The target is the molybdopterin synthase sulfur carrier subunit.

Target sequence: MTTIRVVLPAPLRTMVGLEREVDVTVQGEVTQRAVLDVLEREYPALLGTIRGRADGRRRAFIRFFACEEDLSHEDPDAPLPEAVVAGREPYIVLGAMAGG

Starting nanobody, numbered sequentially along the chain: QVQLVESGGGLVQAGDSLRVSCAGSGFTFSTAELGWFRQAPGKEREFVASIDDKGSTSYADSVRGRFTISRDNAESMMYLQMNSLKPEDTAVYYCAAVDYRPWRRHGIEPPAYWGQGTQVTVSS

Computed backbone of the complex, before any changes:
Amino acid sequence: MTTIRVVLPAPLRTMVGLEREVDVTVQGEVTQRAVLDVLEREYPALLGTIRGRADGRRRAFIRFFACEEDLSHEDPDAPLPEAVVAGREPYIVLGAMAGG
Amino acid sequence: QVQLVESGGGLVQAGDSLRVSCAGSGFTFSTAELGWFRQAPGKEREFVASIDDKGSTSYADSVRGRFTISRDNAESMMYLQMNSLKPEDTAVYYCAAVDYRPWRRHGIEPPAYWGQGTQVTVSS
């Protein structure tokens, strides 16, 4: 089991009453998909705000960052950077117009 | 100073095509994610289409297959080609741009910019 620090944009944090960072525990390989799946399972109000509810694709104006790199176009099943897995760096969701 | 200026709106008949344009200035156009939103009278503004800095596009279900978003970074222009227009497409169309900051991100929100809008009216 691996604990991942996740940063959410302010509109989404306000919607679910969360702090800037929330811890997400992933079993198995730590990927973007795995982190987002756990996040949405633990906070169902987030369903459809980051990824499309039907297609699971990243919504417009949502970006994923880690270690100062834009991961939004990376394979969602590729392992996250070692620094993220170790808890040294957060996985970041940015959303200027999220929630639509 | 950042500006987004829409043009090309007008009155058309159902089934017609129309192209609206958005000119951007005062920011780095080529690295921004761009989009079109619309607002019909008495309704909330809704997403229409987006195109990111890598050229990846997204569309609302109500316009998929009929509308095509594109960008011309050399001219700092974004376009929305609207085909097979329906009266339900009647709205003010707004262009939007988001300037992402990939640096260390604690406390930093991406800025968003909006145009003034252009009216599109589709009569039956």
């Amino acid at each position: 089991m691996t604990t991942i620090r996740v940063v959410l944009p302010a509109p989404l944090r306000t919607m679910v009453g969360l702090e800037r960072e929330v811890d997400v525990t992933v079993q198995g390989e730590v990927t973007q998909r795995a982190v987002l799946d756990v996040l949405e399972r633990e906070y169902p109000a987030l369903l459809g705000t980051i990824r499309g509810r039907a297609d699971g694709r990243r919504r417009a104006f949502i970006r994923f960052f880690a270690c100062e790199e834009d991961l939004s176009h990376e394979d969602p099943d590729a392992p996250l950077p070692e620094a993220v897995v170790a808890g040294r760096e957060p996985y970041i969701v940015l959303g200027a117009m999220a929630g639509g | 100073q950042v500006q987004l200026v829409e043009s090309g709106g007008g009155l058309v008949q159902a089934g017609d095509s129309l192209r609206v344009s958005c000119a951007g200035s005062g920011f780095t156009f080529s690295t921004a994610e761009l989009g079109w939103f619309r607002q019909a009278p008495g309704k909330e503004r809704e997403f229409v289409a987006s195109i990111d800095d890598k050229g990846s596009t997204s569309y609302a279900d109500s316009v998929r297959g009929r509308f095509t978003i594109s960008r011309d970074n050399a001219e700092s222009m974004m376009y929305l080609q609207m085909n097979s227009l329906k009266p339900e497409d009647t709205a003010v169309y707004y262009c939007a741009a988001v300037d992402y900051r990939p640096w260390r991100r604690h406390g930093i929100e991406p800025p968003a910019y909006w145009g003034q809008g252009t009216q599109v009216t589709v009569s039956s």

All structures and outcomes here are computed predictions, not laboratory measurements.

## Step 1: E33I/Y100F/A112T

What E33I/Y100F/A112T does, basically, is sharply reduce predicted binding. In CDR1, Glu33 forms a salt bridge with target Arg63 and a hydrogen bond to the backbone of target Phe61; isoleucine can make neither. In CDR3, Phe100 loses the tyrosine's hydrogen bond to that backbone, and Thr112 only grazes target Met97, where alanine packed. The lost polar anchoring probably matters.

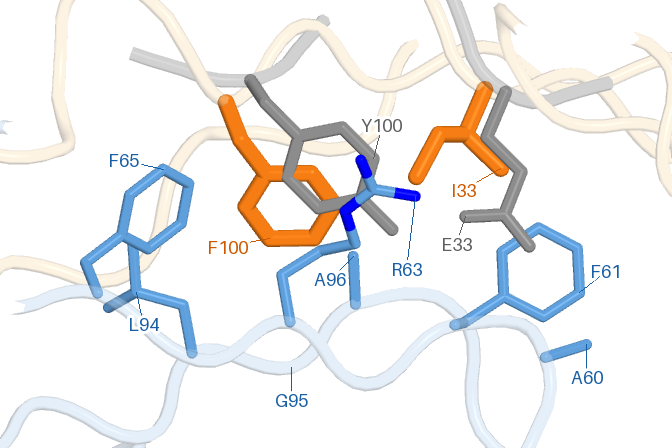
Y100F and E33I near target Phe61, Arg63 and Leu94, with old side chains gray, new ones orange and target residues blue. Throughout, dashed lines are the polar contacts of just the one model drawn; the text follows the consensus of the predictions, so the two can differ.

## Step 2: D53Y/W103N/P110F

The predicted effect of D53Y/W103N/P110F on binding, judged against the starting design, is a large reduction. The mutations remove the salt bridge from CDR2 Asp53 to target Arg63 and replace Pro110, which rests on target Leu94 and Ala96. Trp103 has no stable contact to lose. The mutant cannot be placed reliably, so its contacts are unknown.

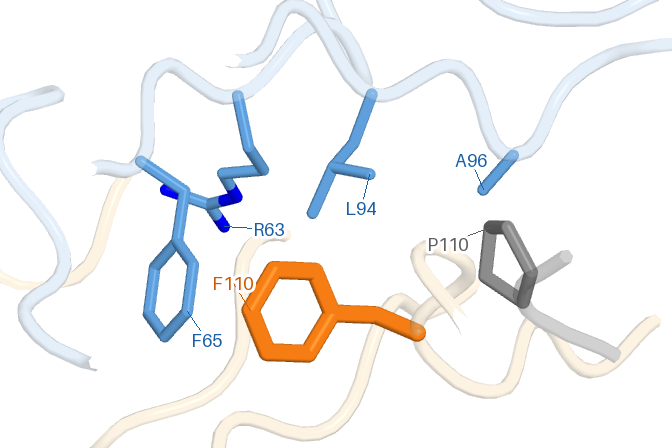
P110F beside target Leu94 and Ala96.

## Step 3: G35F/S58N/R104K/P110W

With G35F/S58N/R104K/P110W, predicted binding is greatly diminished. Each new residue finds a target partner: Phe35 meets Ala60 and Phe61, Asn58 bonds to Arg57, Lys104 pairs with Glu68, and Trp110 lies on Leu94. But the binder shifts, and its Glu33 loses hold of target Phe61. The added bulk may displace contacts worth more than the new ones.

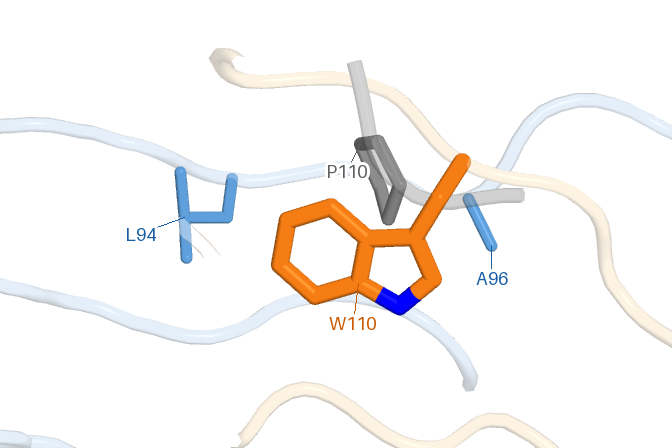
P110W beside target Leu94 and Ala96.

## Step 4: E33Y/D52S/Y100K/H106Q

Modeling suggests that, upon E33Y/D52S/Y100K/H106Q, the binder loses much of its affinity, with no dependable arrangement on the target. The acids that pair with target Arg63 and Arg58, Glu33 and Asp52, are both gone. Lysine replaces the ring at 100, plausibly bringing positive charge near those arginines. His106 makes only marginal contact to begin with.

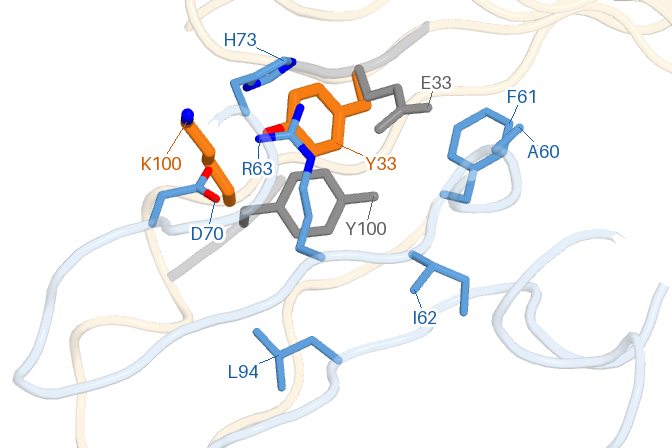
E33Y and Y100K laid onto the earlier design's pose, near target Phe61, Arg63 and Leu94.

## Step 5: K54R/Y100F/I108Y

What K54R/Y100F/I108Y does, basically, is boost predicted binding. Where Ile108 only brushed target Leu94, tyrosine reaches across target Arg20, Ile92 and Leu94 in a shifted complex. Arg54 keeps the lysine's contact with target His73. Phe100 gives up a hydrogen bond but still lies against target Phe61, Arg63 and Leu94, so the hydroxyl appears dispensable. The broader packing at 108 is a plausible, though not isolated, source of the gain. All three mutations carry forward.

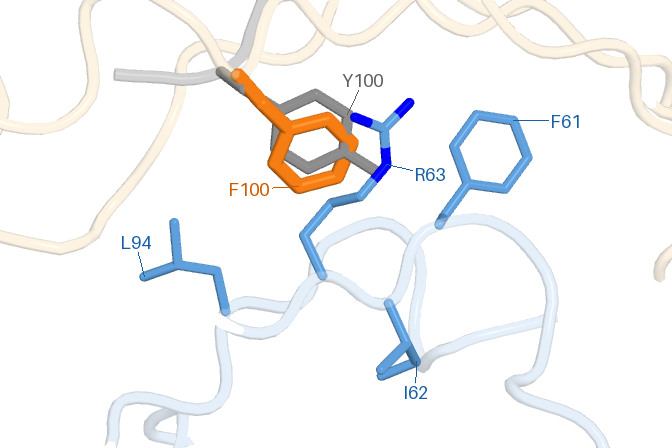
Y100F among target Phe61, Ile62, Arg63 and Leu94.

## Step 6: L34F/F100Q/G107D/Y113L

The computed effect of L34F/F100Q/G107D/Y113L, judged against the best design so far, is a steep reduction in binding. No trustworthy complex emerges. Binder positions 34, 107 and 113 lie at the fringe of the interface, whereas Phe100 is central, and polar glutamine is probably a poor substitute against target Phe61 and Leu94.

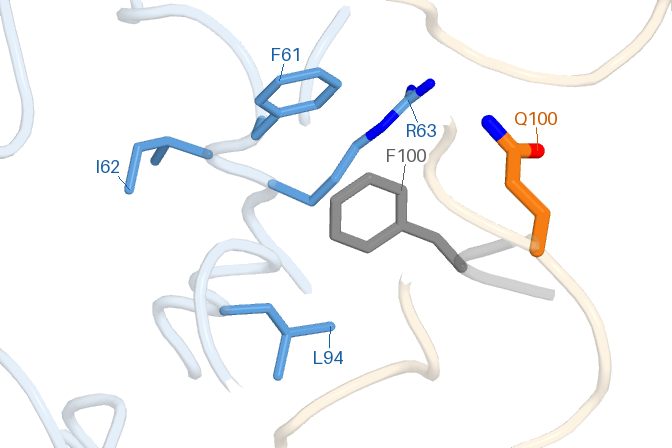
F100Q near target Phe61, Arg63 and Leu94.

## Step 7: E33K/D52S/R104F

With E33K/D52S/R104F, predicted binding is severely diminished, and the binder's placement becomes uncertain. E33K reverses the charge facing target Arg63, D52S removes a nearby acid, and R104F eliminates the salt bridge that CDR3 now makes with target Glu68. Poorer charge complementarity is the likely explanation.

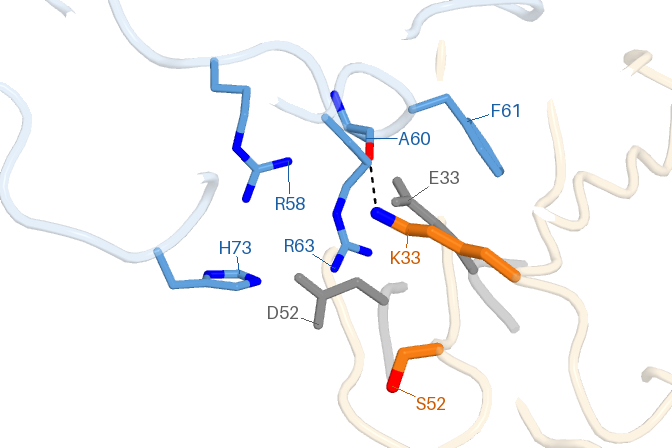
E33K and D52S near target Arg58, Phe61 and Arg63.

## Step 8: L34Y/F100M/P110R

Modeling suggests that, upon L34Y/F100M/P110R, the binder loses a great deal of affinity. Met100 retains target Phe61 and Arg63 but lets go of Leu94. Arg110 picks up that leucine and forms a backbone hydrogen bond with target Gly95, while Tyr34 stays peripheral. A flexible chain may fill the site at 100 less well than a ring, though the contacts hardly explain so large a drop.

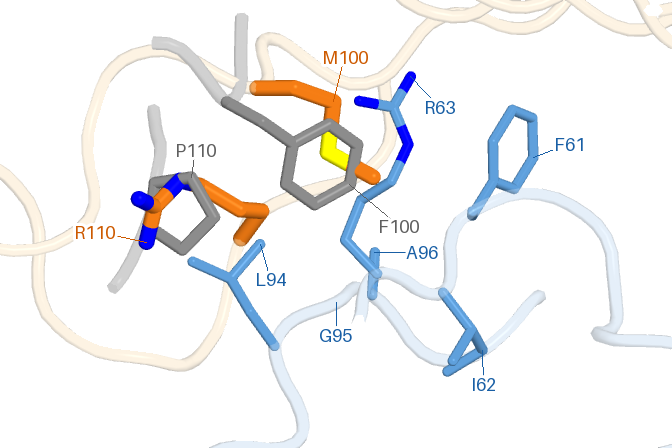
F100M and P110R near target Phe61, Leu94 and Gly95.

## Step 9: D52E/D53K/R104S

What D52E/D53K/R104S does, basically, is reduce predicted binding. The longer Glu52 reaches target Arg58 and His73, which Asp52 now only skims. However, Lys53 and Ser104 make no lasting contact, forfeiting the salt bridges to target Arg63 and Glu68. Those losses seem to outweigh the gain.

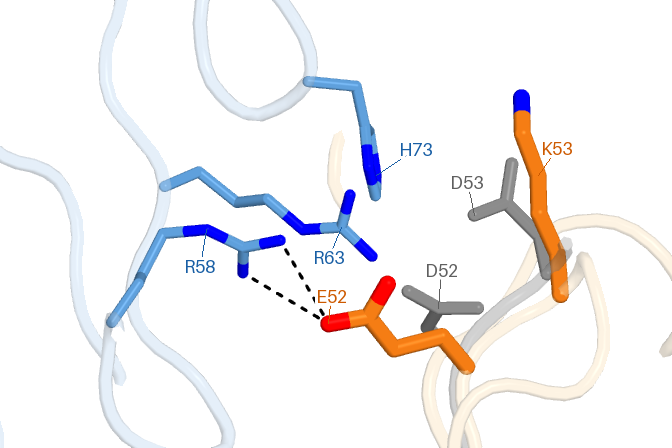
D52E and D53K near target Arg58, Arg63 and His73.

## Step 10: L34Y/A97P/A112L

The predicted effect of L34Y/A97P/A112L on binding is a large reduction relative to the best design so far. The original residues touch the target only lightly, at Phe61, Ala96 and Met97, and the mutant has no reliable placement. The contacts offer little explanation, but proline could distort the base of CDR3.

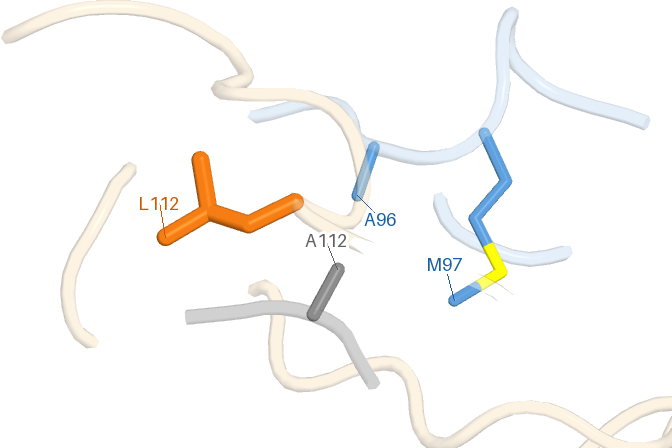
A112L laid onto the earlier design's pose, beside target Ala96 and Met97.

## Step 11: G35T/D52E/Y108F

With G35T/D52E/Y108F, modeled binding is diminished. Thr35 adds contact with target Phe61, and Glu52 again engages target Arg58 and His73. Yet the binder shifts, Phe108 keeps only a faint touch on target Leu94, and Arg104 loses its salt bridge. Tyrosine may suit 108 better because its hydroxyl tolerates the polar surroundings of target Arg20.

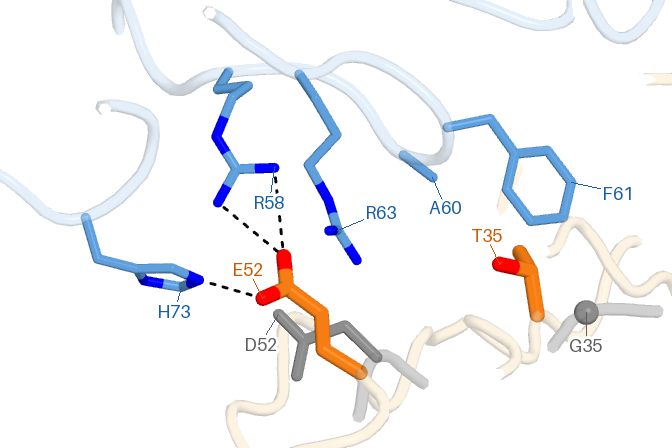
D52E and G35T near target Arg58, Phe61 and His73.

## Step 12: R54G/Y108G/P111L/A112D

Modeling suggests that, upon R54G/Y108G/P111L/A112D, affinity falls steeply. The glycines strip away the packing of Arg54 on target His73 and of Tyr108 on target Arg20, Ile92 and Leu94, probably loosening both loops as well. Leu111 and Asp112 add no firm contact, and the binder moves.

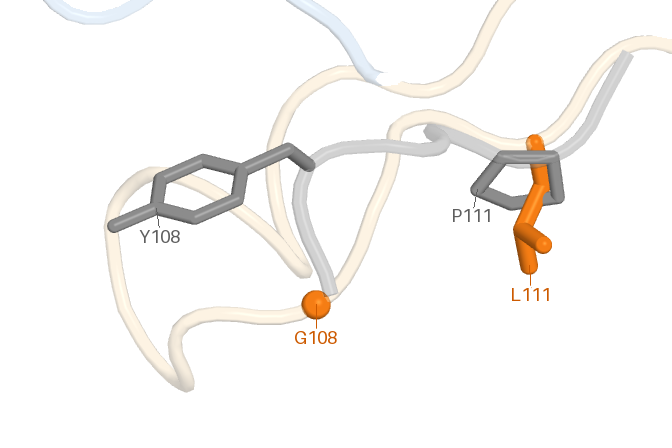
Y108G and P111L with the old binder laid onto the new pose, and no target residue close enough to draw.

## Step 13: R54Q/W103E/P110T

What R54Q/W103E/P110T does, basically, is weaken predicted binding. Gln54 preserves the contact with target His73, and Thr110 remains marginal. The clearest change is at 103: in the best design so far, tryptophan covers target Phe65, Ile92 and Leu94, whereas glutamate disengages. This hydrophobic patch likely has little to offer a carboxylate.

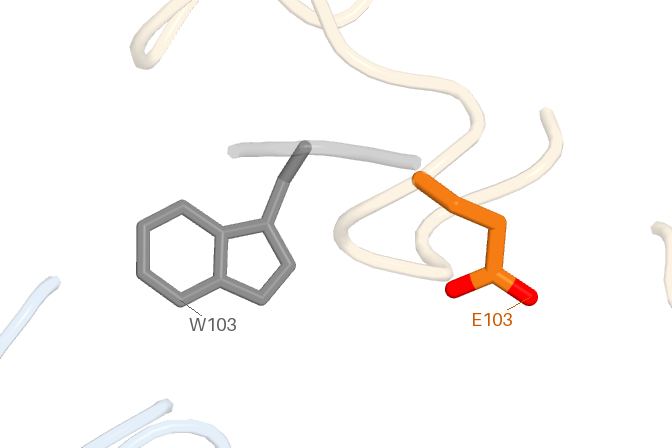
W103E with the old binder laid onto the new pose, and no target residue close enough to draw.

## Step 14: D52G/A97P/G107R/Y108H

The computed effect of D52G/A97P/G107R/Y108H on binding is a large reduction against the best design so far. Smaller, more polar histidine replaces the tyrosine on target Ile92 and Leu94, arginine enters near target Arg20, and CDR2 loses an acid. Proline may again strain CDR3. Without a credible complex, these explanations remain tentative.

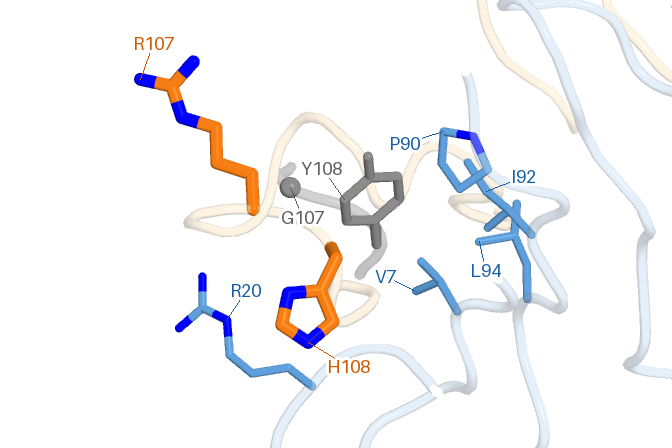
Y108H and G107R near target Arg20, Ile92 and Leu94.

## Step 15: D53W/G107D/A112H

With D53W/G107D/A112H, predicted binding is diminished. Trp53 spreads over target Arg63, Asp70, Ser72 and His73, His112 settles on target Ala96 and Met97, and Asp107 finds no partner. But target Arg63 loses its salt bridges to both Asp53 and Glu33, the latter switching to target Arg58. Extra packing apparently does not replace this charge pairing.

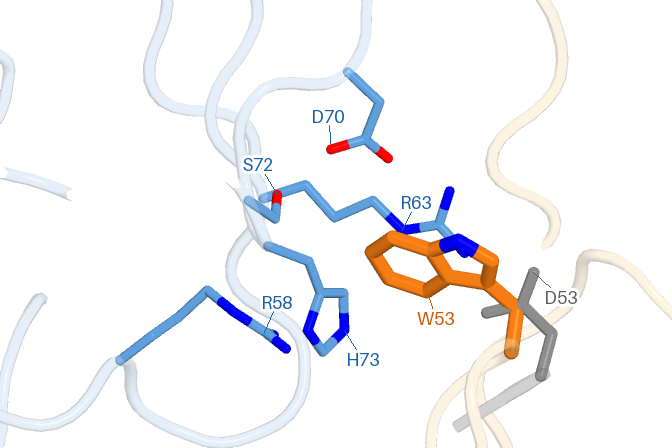
D53W among target Arg63, Asp70, Ser72 and His73.

## Step 16: A32L/S56D/P102D/W103Y

Modeling suggests that, upon A32L/S56D/P102D/W103Y, the binder gains affinity. Tyr103 keeps a ring on target Phe65 and Leu94, though it releases Ile92. Leu32 and Asp102 have no stable contact, and Asp56 merely grazes target His73. The gains appear at unmutated residues: Asp52 recovers its hydrogen bond to that histidine, and Glu109 bonds to the backbone of target Ala10. The loops may sit better, but no single mutation can be credited. All four carry forward.

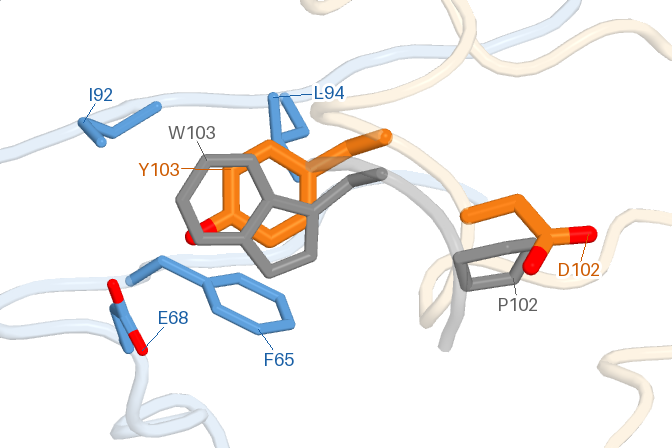
W103Y and P102D near target Phe65, Ile92 and Leu94.

## Step 17: R54Q/F100L/R104E/E109R

What R54Q/F100L/R104E/E109R does, basically, is sharply reduce predicted binding. Phe100 now spans target Phe61, Arg63, Phe65 and Leu94 through Ala96; leucine retains only Arg63. The charge reversals at 104 and 109 remove the salt bridge to target Glu68 and the hydrogen bond to target Ala10. Gln54 still meets target His73, so the damage probably lies in CDR3.

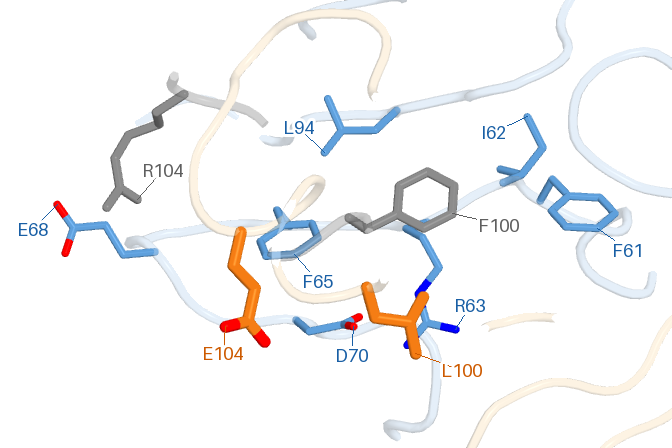
F100L and R104E near target Phe61, Arg63, Phe65 and Glu68.

## Step 18: D52E/S58A/P110Y

The predicted effect of D52E/S58A/P110Y on binding, judged against the best design so far, is a reduction. Glu52 merely repeats the aspartate's bonds to target Arg58 and His73, and Ala58 drops a faint contact with target Ala60. Tyr110 gains target Leu94, but binder Phe37 and Ala96 lose target Met97, and binder Ser50 loses target Phe61. This looks like a poor exchange.

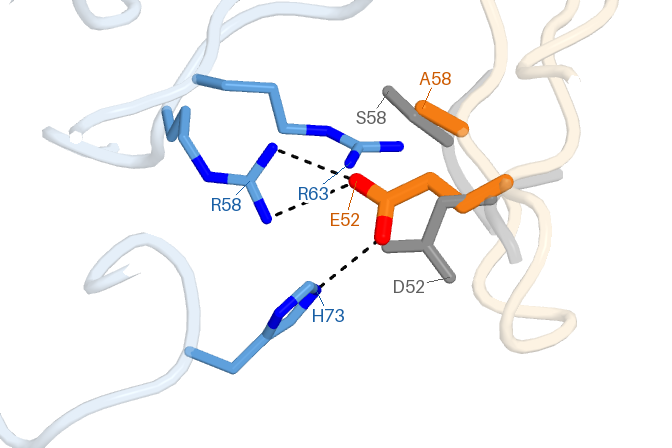
D52E and S58A near target Arg58, Arg63 and His73.

## Step 19: D53V/F100R/Y103E

With D53V/F100R/Y103E, predicted binding is greatly diminished, and no convincing complex forms. Val53 cannot pair with target Arg63, and charged residues replace both rings on target Phe65 and Leu94. Charge pairing and hydrophobic packing probably suffer together.

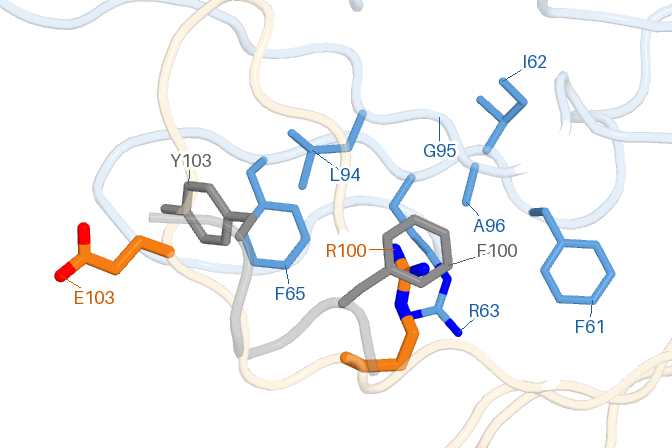
F100R and Y103E laid onto the earlier design's pose, near target Arg63, Phe65 and Leu94.

## What the target favors

The best design overall comes from step 16 and carries A32L/K54R/S56D/Y100F/P102D/W103Y/I108Y. It is predicted to bind far better than the start, with a confidently modeled interface.

Final sequence: QVQLVESGGGLVQAGDSLRVSCAGSGFTFSTLELGWFRQAPGKEREFVASIDDRGDTSYADSVRGRFTISRDNAESMMYLQMNSLKPEDTAVYYCAAVDFRDYRRHGYEPPAYWGQGTQVTVSS

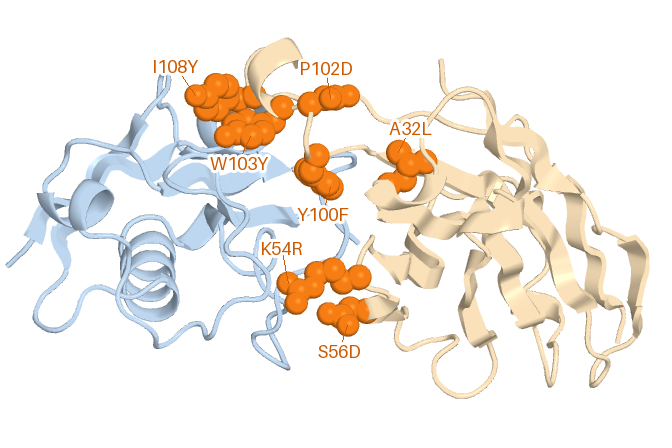
The final complex, with the target pale blue, the binder pale orange and side chains that differ from the start as orange spheres.

The predictions favor aromatic CDR3 side chains over the target's hydrophobic surface: Phe100 on Phe61, Phe65 and Leu94, Tyr103 on Phe65 and Leu94, and Tyr108 on Val7 and Ile92. Framework residues complete the packing, with Phe37 and Trp114 on target Met97 and Phe47 on target Ala60.

Around this core, they favor matched polar partners: binder Glu33 and Asp53 for target Arg63, Asp52 for target Arg58 and His73, Arg104 for target Glu68, and Glu109 for the backbone of target Ala10.

They disfavor combinations that remove or reverse those charges, take the ring from binder position 100, 103 or 108, enlarge Gly35, replace Pro110 or put proline at 97. Because the mutations come in groups, these preferences are inferences, but added contacts repeatedly fail to improve predicted binding when established ones are lost.